# An antibody against the helical face of a Bacillales cytoplasmic protein

Let's begin with the surface that the antibody covered. The target, a cytoplasmic protein from Bacillales, offered a mostly helical face, with aromatic and aliphatic side chains lying among charged ones, and a loop at the end of the chain running alongside.

Here is the target sequence: MFFSKKQKLRREYDEKLVGLIKGAKQDLDDIQHLEGIADDFELSTIAQKKIAESKYFYLFKEARIRKVLIK

And here is the starting antibody Fv: VH: QVQLVESGGGVVQPGRSLRLSCAASGFTDDINPMHWVRQAPGKGLEWVALIFFGGSIKYYSDSVKGRFTISRDNSKNTLYLQLKSLRPDDTAVYYCVGPDGSTFSFAFAHWGQGTLVTVSS VL: DIQMTQSPSSLSASIGDRVTITCRASRHIDNDLNWYQHKPGRAPKLLIYEASNLQAGVPSRFSGSGSGTDFTFTISSLQPEDFATYYCQQDNSFRSAFGGGTKVDIK

Every structure and binding effect you will meet was predicted by computer, and none was measured in a laboratory. I'll mark the antibody's residues HC for heavy chain or LC for light chain, numbered sequentially along each chain shown. In each round, a script made changes to the best design so far, which I'll call the working design.

## The target's aromatic patch

Round 1 paired HC I31L, in CDR-H1, with LC S93G, in CDR-L3, and predicted binding was stronger. The isoleucine had rested against target K22, F60 and I70. Leucine kept only the K22 packing, but added a backbone hydrogen bond to target Y56. LC position 93 merely grazed target F57, before and after. Leucine branches farther from the backbone than isoleucine, which may have let the loop settle differently, though either change could have been responsible. Both entered the working design.

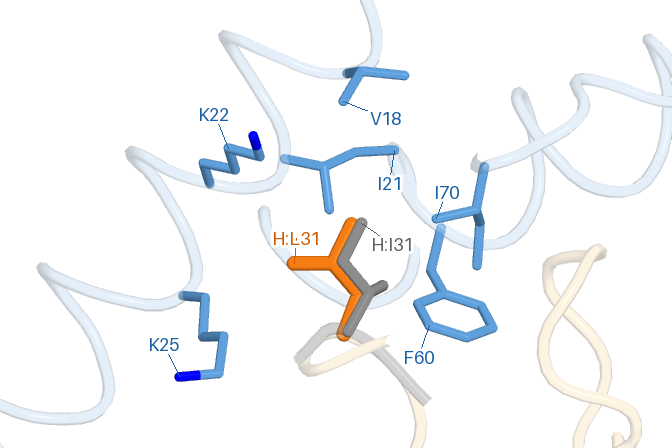
HC I31L is shown near target K22, F60 and I70, with the old side chain gray, the new one orange and the target's residues blue. Each close-up shows one of several predicted models, with close polar atoms joined by dashes; some don't hold up in repeat predictions, and the text doesn't count them.

Round 2 combined HC S56T, in CDR-H2, with HC F104Y and HC F106N, in CDR-H3. The set was predicted to destabilize the complex severely, and no reliable pose emerged. Previously, HC S56 had hydrogen-bonded to target D29, and HC F106 had leaned on target F60. HC F104 had sat in a largely hydrophobic pocket formed by target V18, I21, F60, A63, R64, V68 and I70. Burying polar groups there was plausibly costly, but the three effects could not be separated.

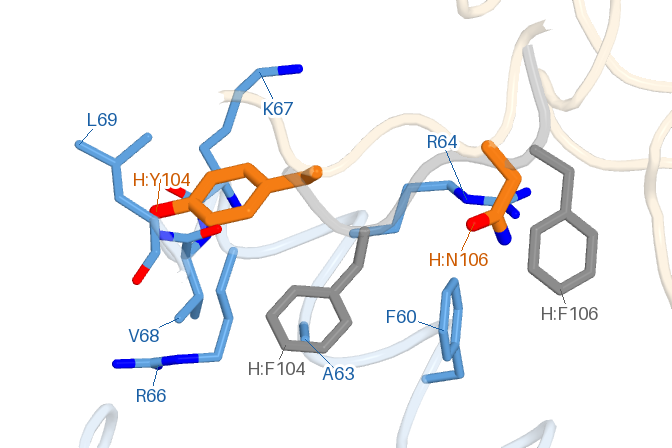
HC F104Y and HC F106N are laid onto the earlier pose, near target F60, A63, R64 and V68.

In round 3, LC F94Y, alone in CDR-L3, was predicted to diminish binding sharply. The phenylalanine had lain against target E53, Y56 and F57, while the tyrosine variant could not be placed with confidence. Tyrosine adds just a hydroxyl, so perhaps that group lacked room or a partner in this arrangement. The working design kept phenylalanine.

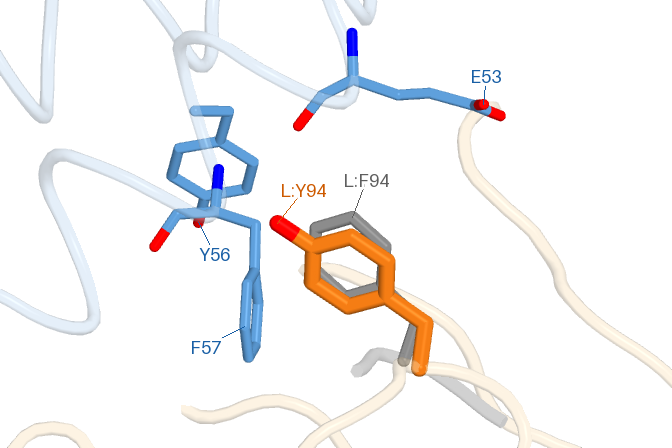
LC F94Y is laid onto the earlier pose beside target E53, Y56 and F57.

## CDR-H2 and the target's terminal loop

Round 4 brought HC S56Y, HC S102N in CDR-H3, and LC E50Y in CDR-L2, which together were predicted to boost binding. HC position 56 exchanged its hydrogen bond to target D29 for packing against target K49 and K50, plus a backbone hydrogen bond to target E53. HC N102 preserved a backbone-to-backbone bond with target I70. LC Y50 lay against target K67, where glutamate had formed a salt bridge while also touching target R64. Aromatic rings pack well along lysine's hydrocarbon stem, which may have suited both tyrosines.

The whole pose also shifted. HC L31 gained target I21 and K25, and HC P33 reached target F60. Meanwhile, HC D29 left target I70, HC I57 left target L28, and HC Y59 lost its hydrogen bond to target E53. No single change could take the credit, and all three were carried forward.

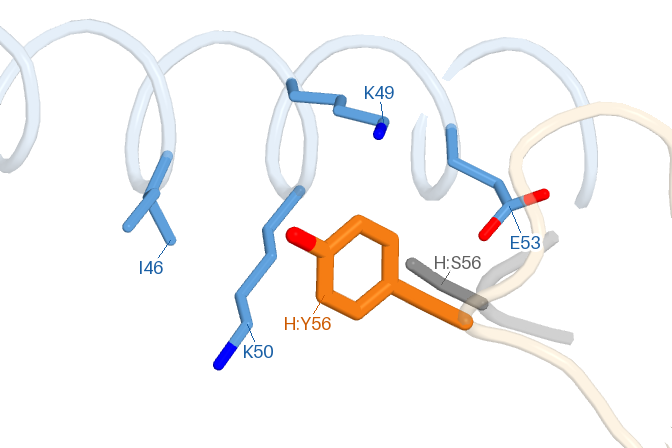
HC S56Y is shown near target I46, K49, K50 and E53, with the old binder laid onto the new pose.

## The hydrophobic pocket and its neighbors

Round 5 tried HC F104L, and predicted binding was far weaker. The ring had nestled among target I21, F60, A63, R64, V68 and I70, and with leucine there was no dependable pose. Notice that leucine is hydrophobic too. The pocket therefore seemed to need the size or flat shape of phenylalanine, which stayed.

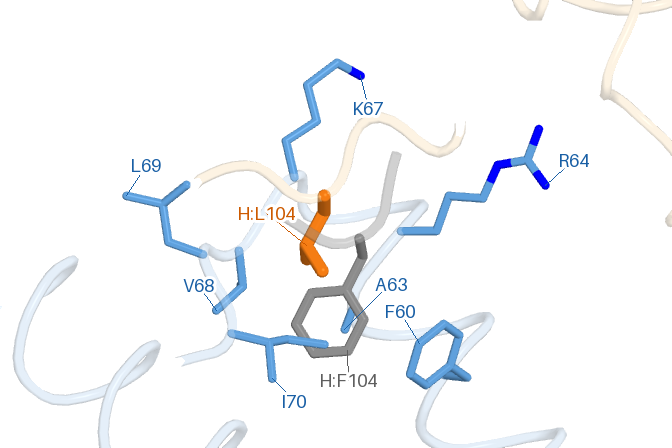
HC F104L is shown among target F60, A63, R64, V68 and I70.

LC F94E, in round 6, was predicted to be damaging. In the shifted pose, phenylalanine had covered target F57, F60, K61 and R64, and glutamate replaced all that with a salt bridge to K61. Other contacts appeared, including a salt bridge from LC D32 to target R64, but HC L31 lost target I21, K22 and K25. The charge pairs apparently did not repay the lost packing, and the change was dropped.

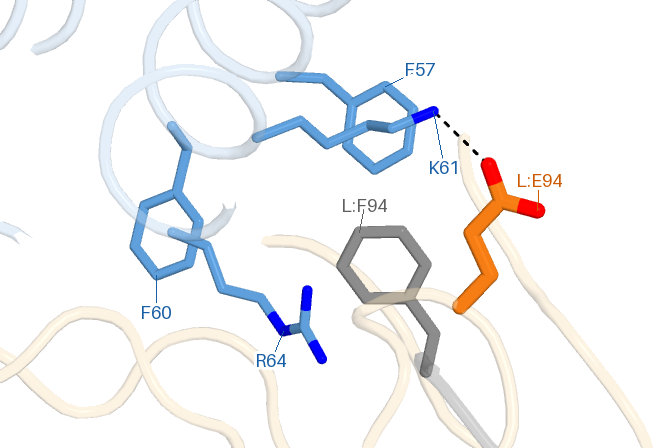
LC F94E is shown beside target F57, F60, K61 and R64.

Round 7 grouped HC L31F, HC I57S and LC G93D, and was predicted to destabilize the complex greatly. HC L31 had touched target I21, K22, K25 and I70, HC I57 had rested on target E53 and F57, and LC G93 had made a backbone hydrogen bond to target R64. Without a trustworthy new pose, I can only suggest causes: crowding by the ring, lost packing with serine, or strain from replacing glycine. None of the changes was kept.

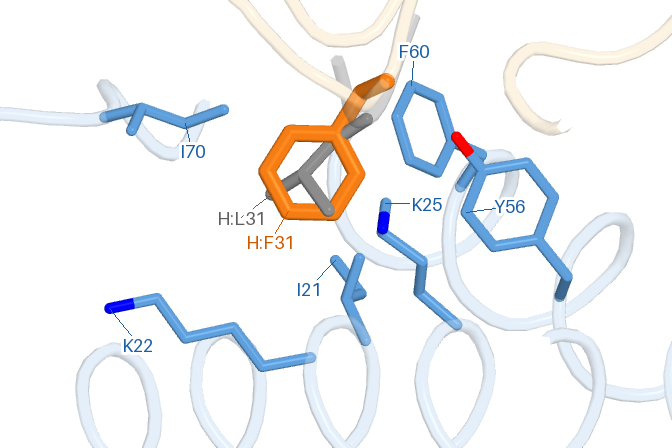
HC L31F is shown near target I21, K22, K25 and I70.

With HC L31I, HC G54P and LC N31D in round 8, predicted binding was weaker. Isoleucine held on to target K22 and I70, but lost I21, K25 and the bond to target Y56. In CDR-H2, proline, which has no backbone amide hydrogen, gave up glycine's backbone bond to target E53. In CDR-L1, aspartate replaced a hydrogen bond and packing at target K67 with a salt bridge. The pose moved, bringing CDR-H2 toward target K25 and D29 and taking HC N32 and HC P33 off target F60. Those losses may have outweighed the gains, and the working design stood.

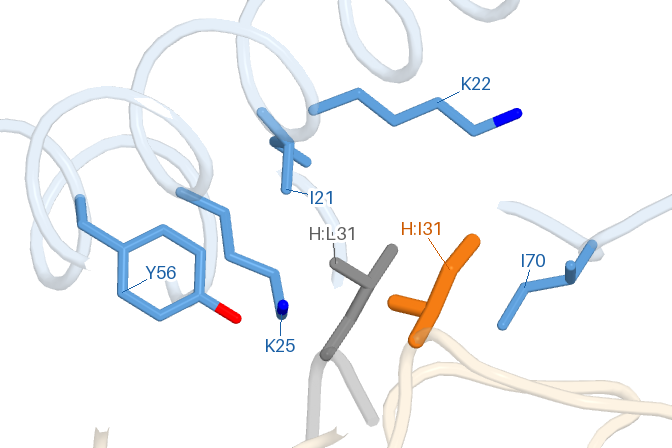
HC L31I is shown near target I21, K22, K25, Y56 and I70.

## The light chain and the basic patch

Round 9 introduced two acids, HC N102D and LC Y50E, and the pair was predicted to diminish binding greatly. HC N102 had bonded to the backbone of target I70, and LC Y50 had lain along target K67. You might expect acids to suit a lysine-bearing loop, yet the variant had no convincing pose and was discarded. Losing the tyrosine's packing or stripping water from the new charges may have been to blame.

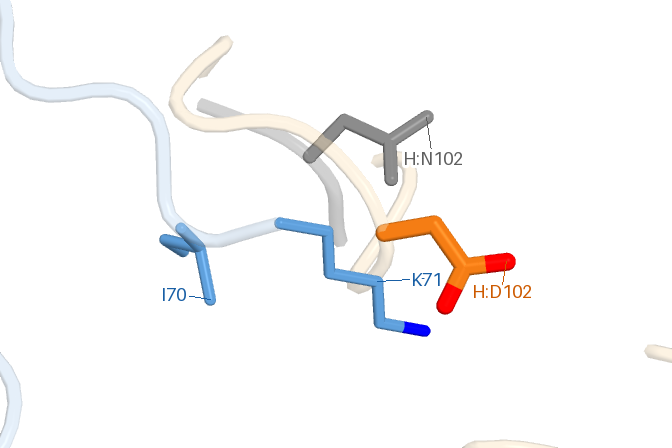
HC N102D is laid onto the earlier pose beside target I70 and K71.

Round 10 returned to LC F94Y, which was now predicted to stabilize the complex. Tyrosine covered the same target residues as phenylalanine, F57, F60, K61 and R64, so the contacts alone did not explain the gain. But recall that in round 3 this ring had faced target E53, Y56 and F57. Its new surroundings may have accommodated a hydroxyl more easily. The tyrosine joined the working design.

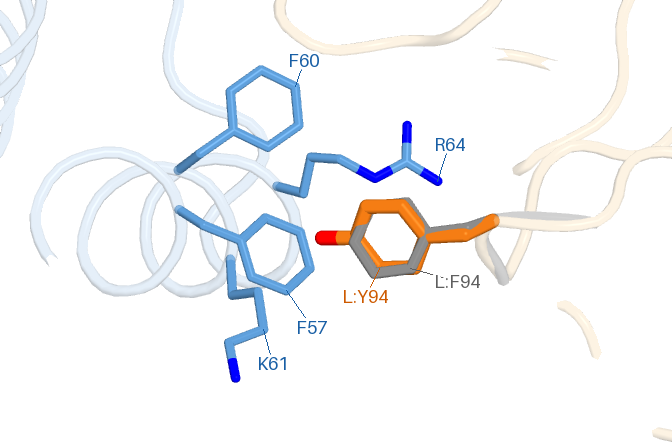
LC F94Y is shown against target F57, F60, K61 and R64.

In round 11, LC D30T, in CDR-L1, was predicted to be highly damaging. The aspartate had no persistent contact with the target, and the variant could not be reliably positioned, so contacts offered no explanation. Longer-range attraction to the target's basic residues, or support for the loop's shape, might have mattered. Aspartate remained.

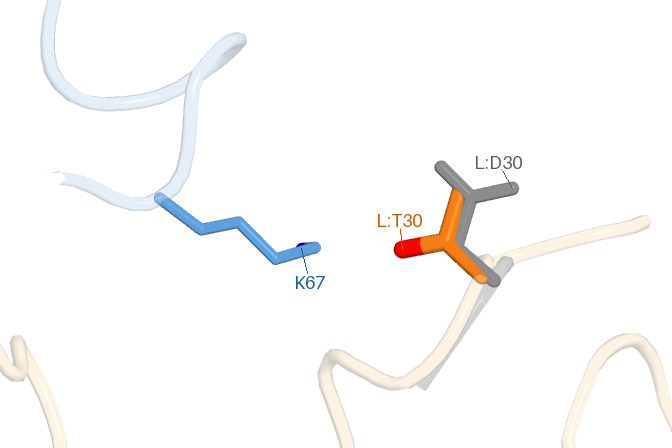
LC D30T is laid onto the earlier pose near target K67.

## Where CDR-H3 meets CDR-L3

Round 12 coupled HC F104S with LC N92D, and predicted binding was much weaker. LC N92 had only brushed target R64, whereas HC F104 had filled the pocket. No credible pose remained. Serine is small and polar, so an emptied pocket was the likelier cause, although the aspartate may have contributed. Both were set aside.

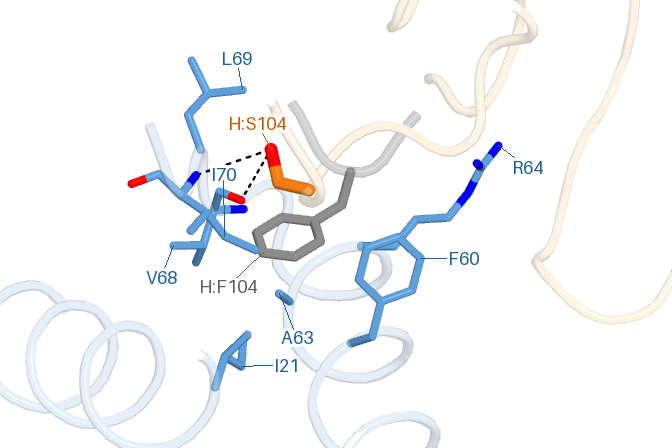
HC F104S is shown among target I21, F60, A63, V68 and I70.

HC F104Y, LC D91S and LC G93A made up round 13, which was predicted to destabilize the complex badly. All three original residues had made backbone hydrogen bonds to target R64, and the variant's placement was uncertain. A hydroxyl in the pocket, a lost negative charge or a stiffer CDR-L3 could each have disturbed that cluster. The working design was unchanged.

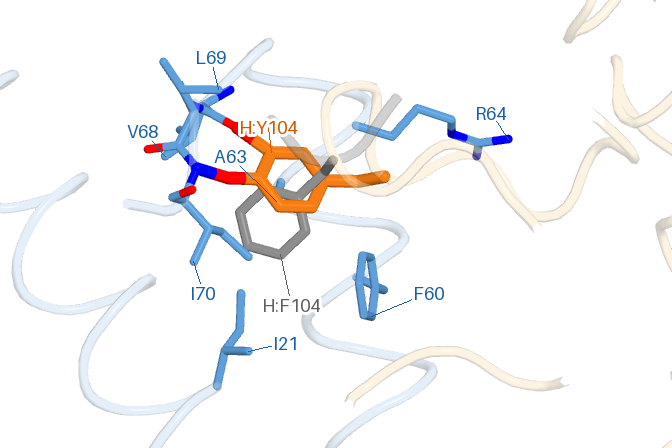
HC F104Y is shown among target I21, F60, R64, V68 and I70.

Round 14 tested HC N102R, which was predicted to be tolerated, with binding about the same. Arginine made the same backbone-to-backbone hydrogen bond with target I70 as asparagine, and serine before it. That bond uses no side-chain atoms, which probably explained the latitude. With nothing gained, asparagine stayed.

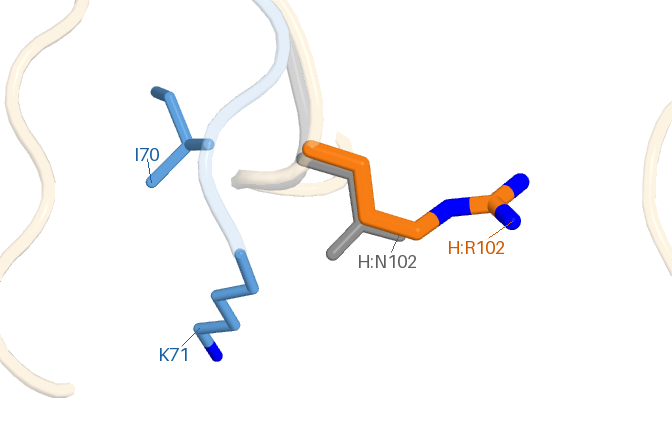
HC N102R is shown beside target I70 and K71.

## Across the helical face

In round 15, HC G54A was predicted to diminish binding steeply. Alanine retained the backbone bond to target E53 and even added packing against target L28 and K49, while its CDR-H2 neighbors gained contacts too. However, HC L31 lost target K22 and its bond to target Y56, and HC N32 came off target F60. One methyl group seemed enough to unseat the adjacent CDR-H1, and glycine was retained.

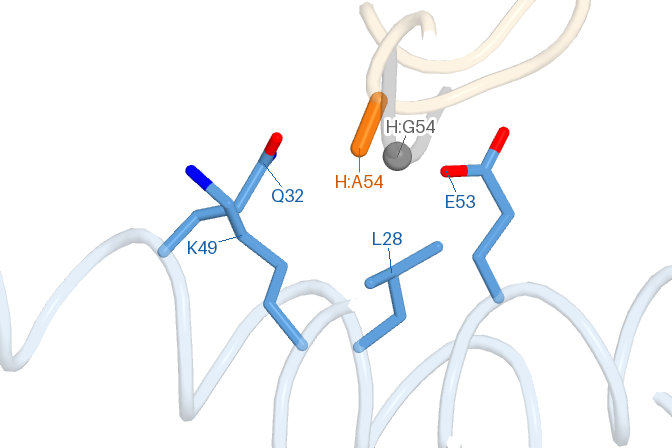
HC G54A is shown near target L28, Q32, K49 and E53.

Round 16 joined HC F106N, LC D32E and LC Y50V, a combination predicted to be severely damaging. HC F106 had rested on target F60 and R64, while LC D32 and LC Y50 had held target K67 by a salt bridge and by packing, respectively. The variant gave no clear pose and was not kept. Removing two rings and lengthening the acid may have loosened both sites, in unknown proportions.

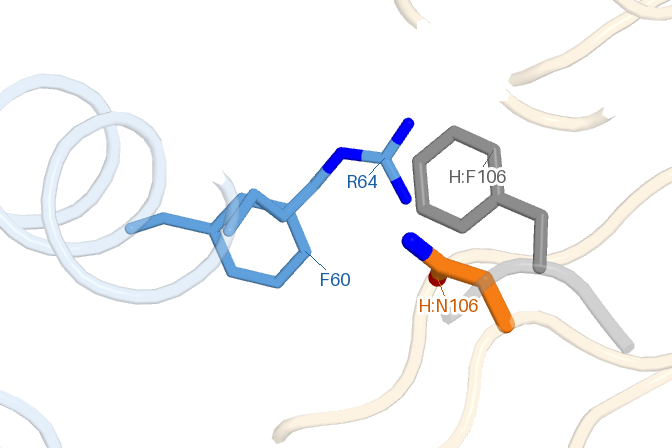
HC F106N is laid onto the earlier pose beside target F60 and R64.

For round 17, the changes were HC N32L, HC G54T and LC N31T, and predicted binding was far weaker. HC L32 lost asparagine's contact with target F60, and LC T31 scarcely reached target K67. HC T54, like alanine, kept the backbone bond to target E53 and touched target L28 and K49, and it added another hydrogen bond to E53. Again CDR-H1 was rearranged: HC L31 left target I21, K22 and Y56 for L28. HC D29 gained a salt bridge to target K25, but HC D30 approached the like-charged target D29. This echoed round 15, although the threonine's effect was not isolated. The set was rejected.

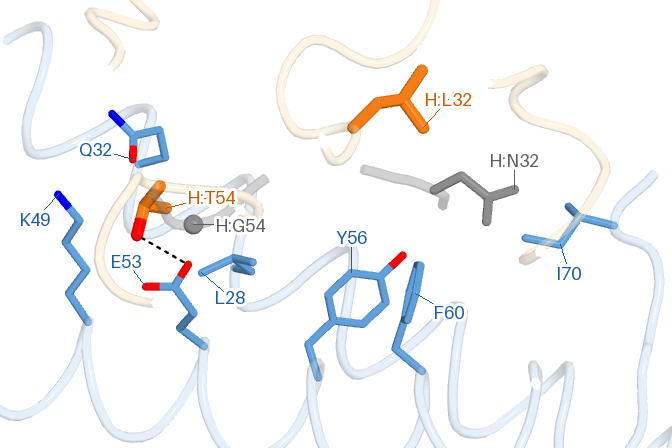
HC G54T and HC N32L are shown with target L28, K49, E53, Y56 and F60.

## The interface as a whole

The best design overall was the one from round 10: VH: QVQLVESGGGVVQPGRSLRLSCAASGFTDDLNPMHWVRQAPGKGLEWVALIFFGGYIKYYSDSVKGRFTISRDNSKNTLYLQLKSLRPDDTAVYYCVGPDGNTFSFAFAHWGQGTLVTVSS VL: DIQMTQSPSSLSASIGDRVTITCRASRHIDNDLNWYQHKPGRAPKLLIYYASNLQAGVPSRFSGSGSGTDFTFTISSLQPEDFATYYCQQDNGYRSAFGGGTKVDIK

It carried HC I31L, HC S56Y and HC S102N, with LC E50Y, LC S93G and LC F94Y. Its predicted binding was far stronger than that of the starting antibody, and its interface was modelled with moderate confidence.

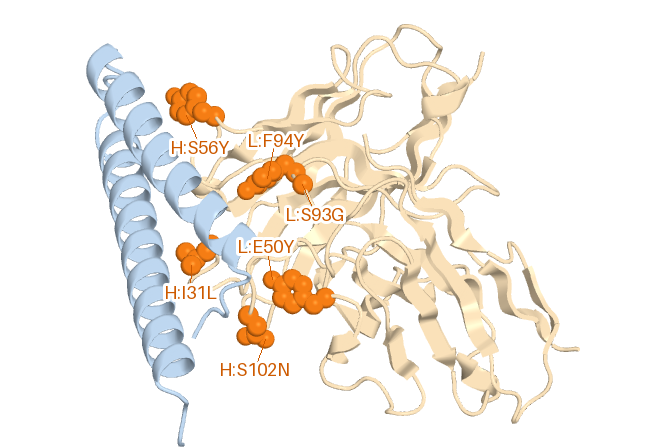
The whole final complex is shown with the target pale blue, the binder pale orange and the side chains that differ from the start as orange spheres.

So what did this target want from a binder? The predictions favored an aromatic center, with phenylalanine at HC 104 in the pocket, HC F106 beside it, and tyrosine at LC 94 once that position faced target F57, F60, K61 and R64. Along the helices, they favored glycine at HC 54 near target E53, and designs with leucine at HC 31 and tyrosine at HC 56, though those two were never tested alone. Toward the terminal loop, the favored design held target K67 with LC N31, LC D32 and LC Y50, and made backbone bonds from LC D91 and LC G93 to target R64. HC 102 paired with the backbone of target I70 and accepted either asparagine or arginine.

The predictions argued against replacing HC F104, adding a side chain at HC 54, trading the LC 94 ring for an acid, or assuming that LC D30 was dispensable because it lacked a steady contact. Above all, they favored preserving the packing across neighboring loops over gaining a new contact at its expense.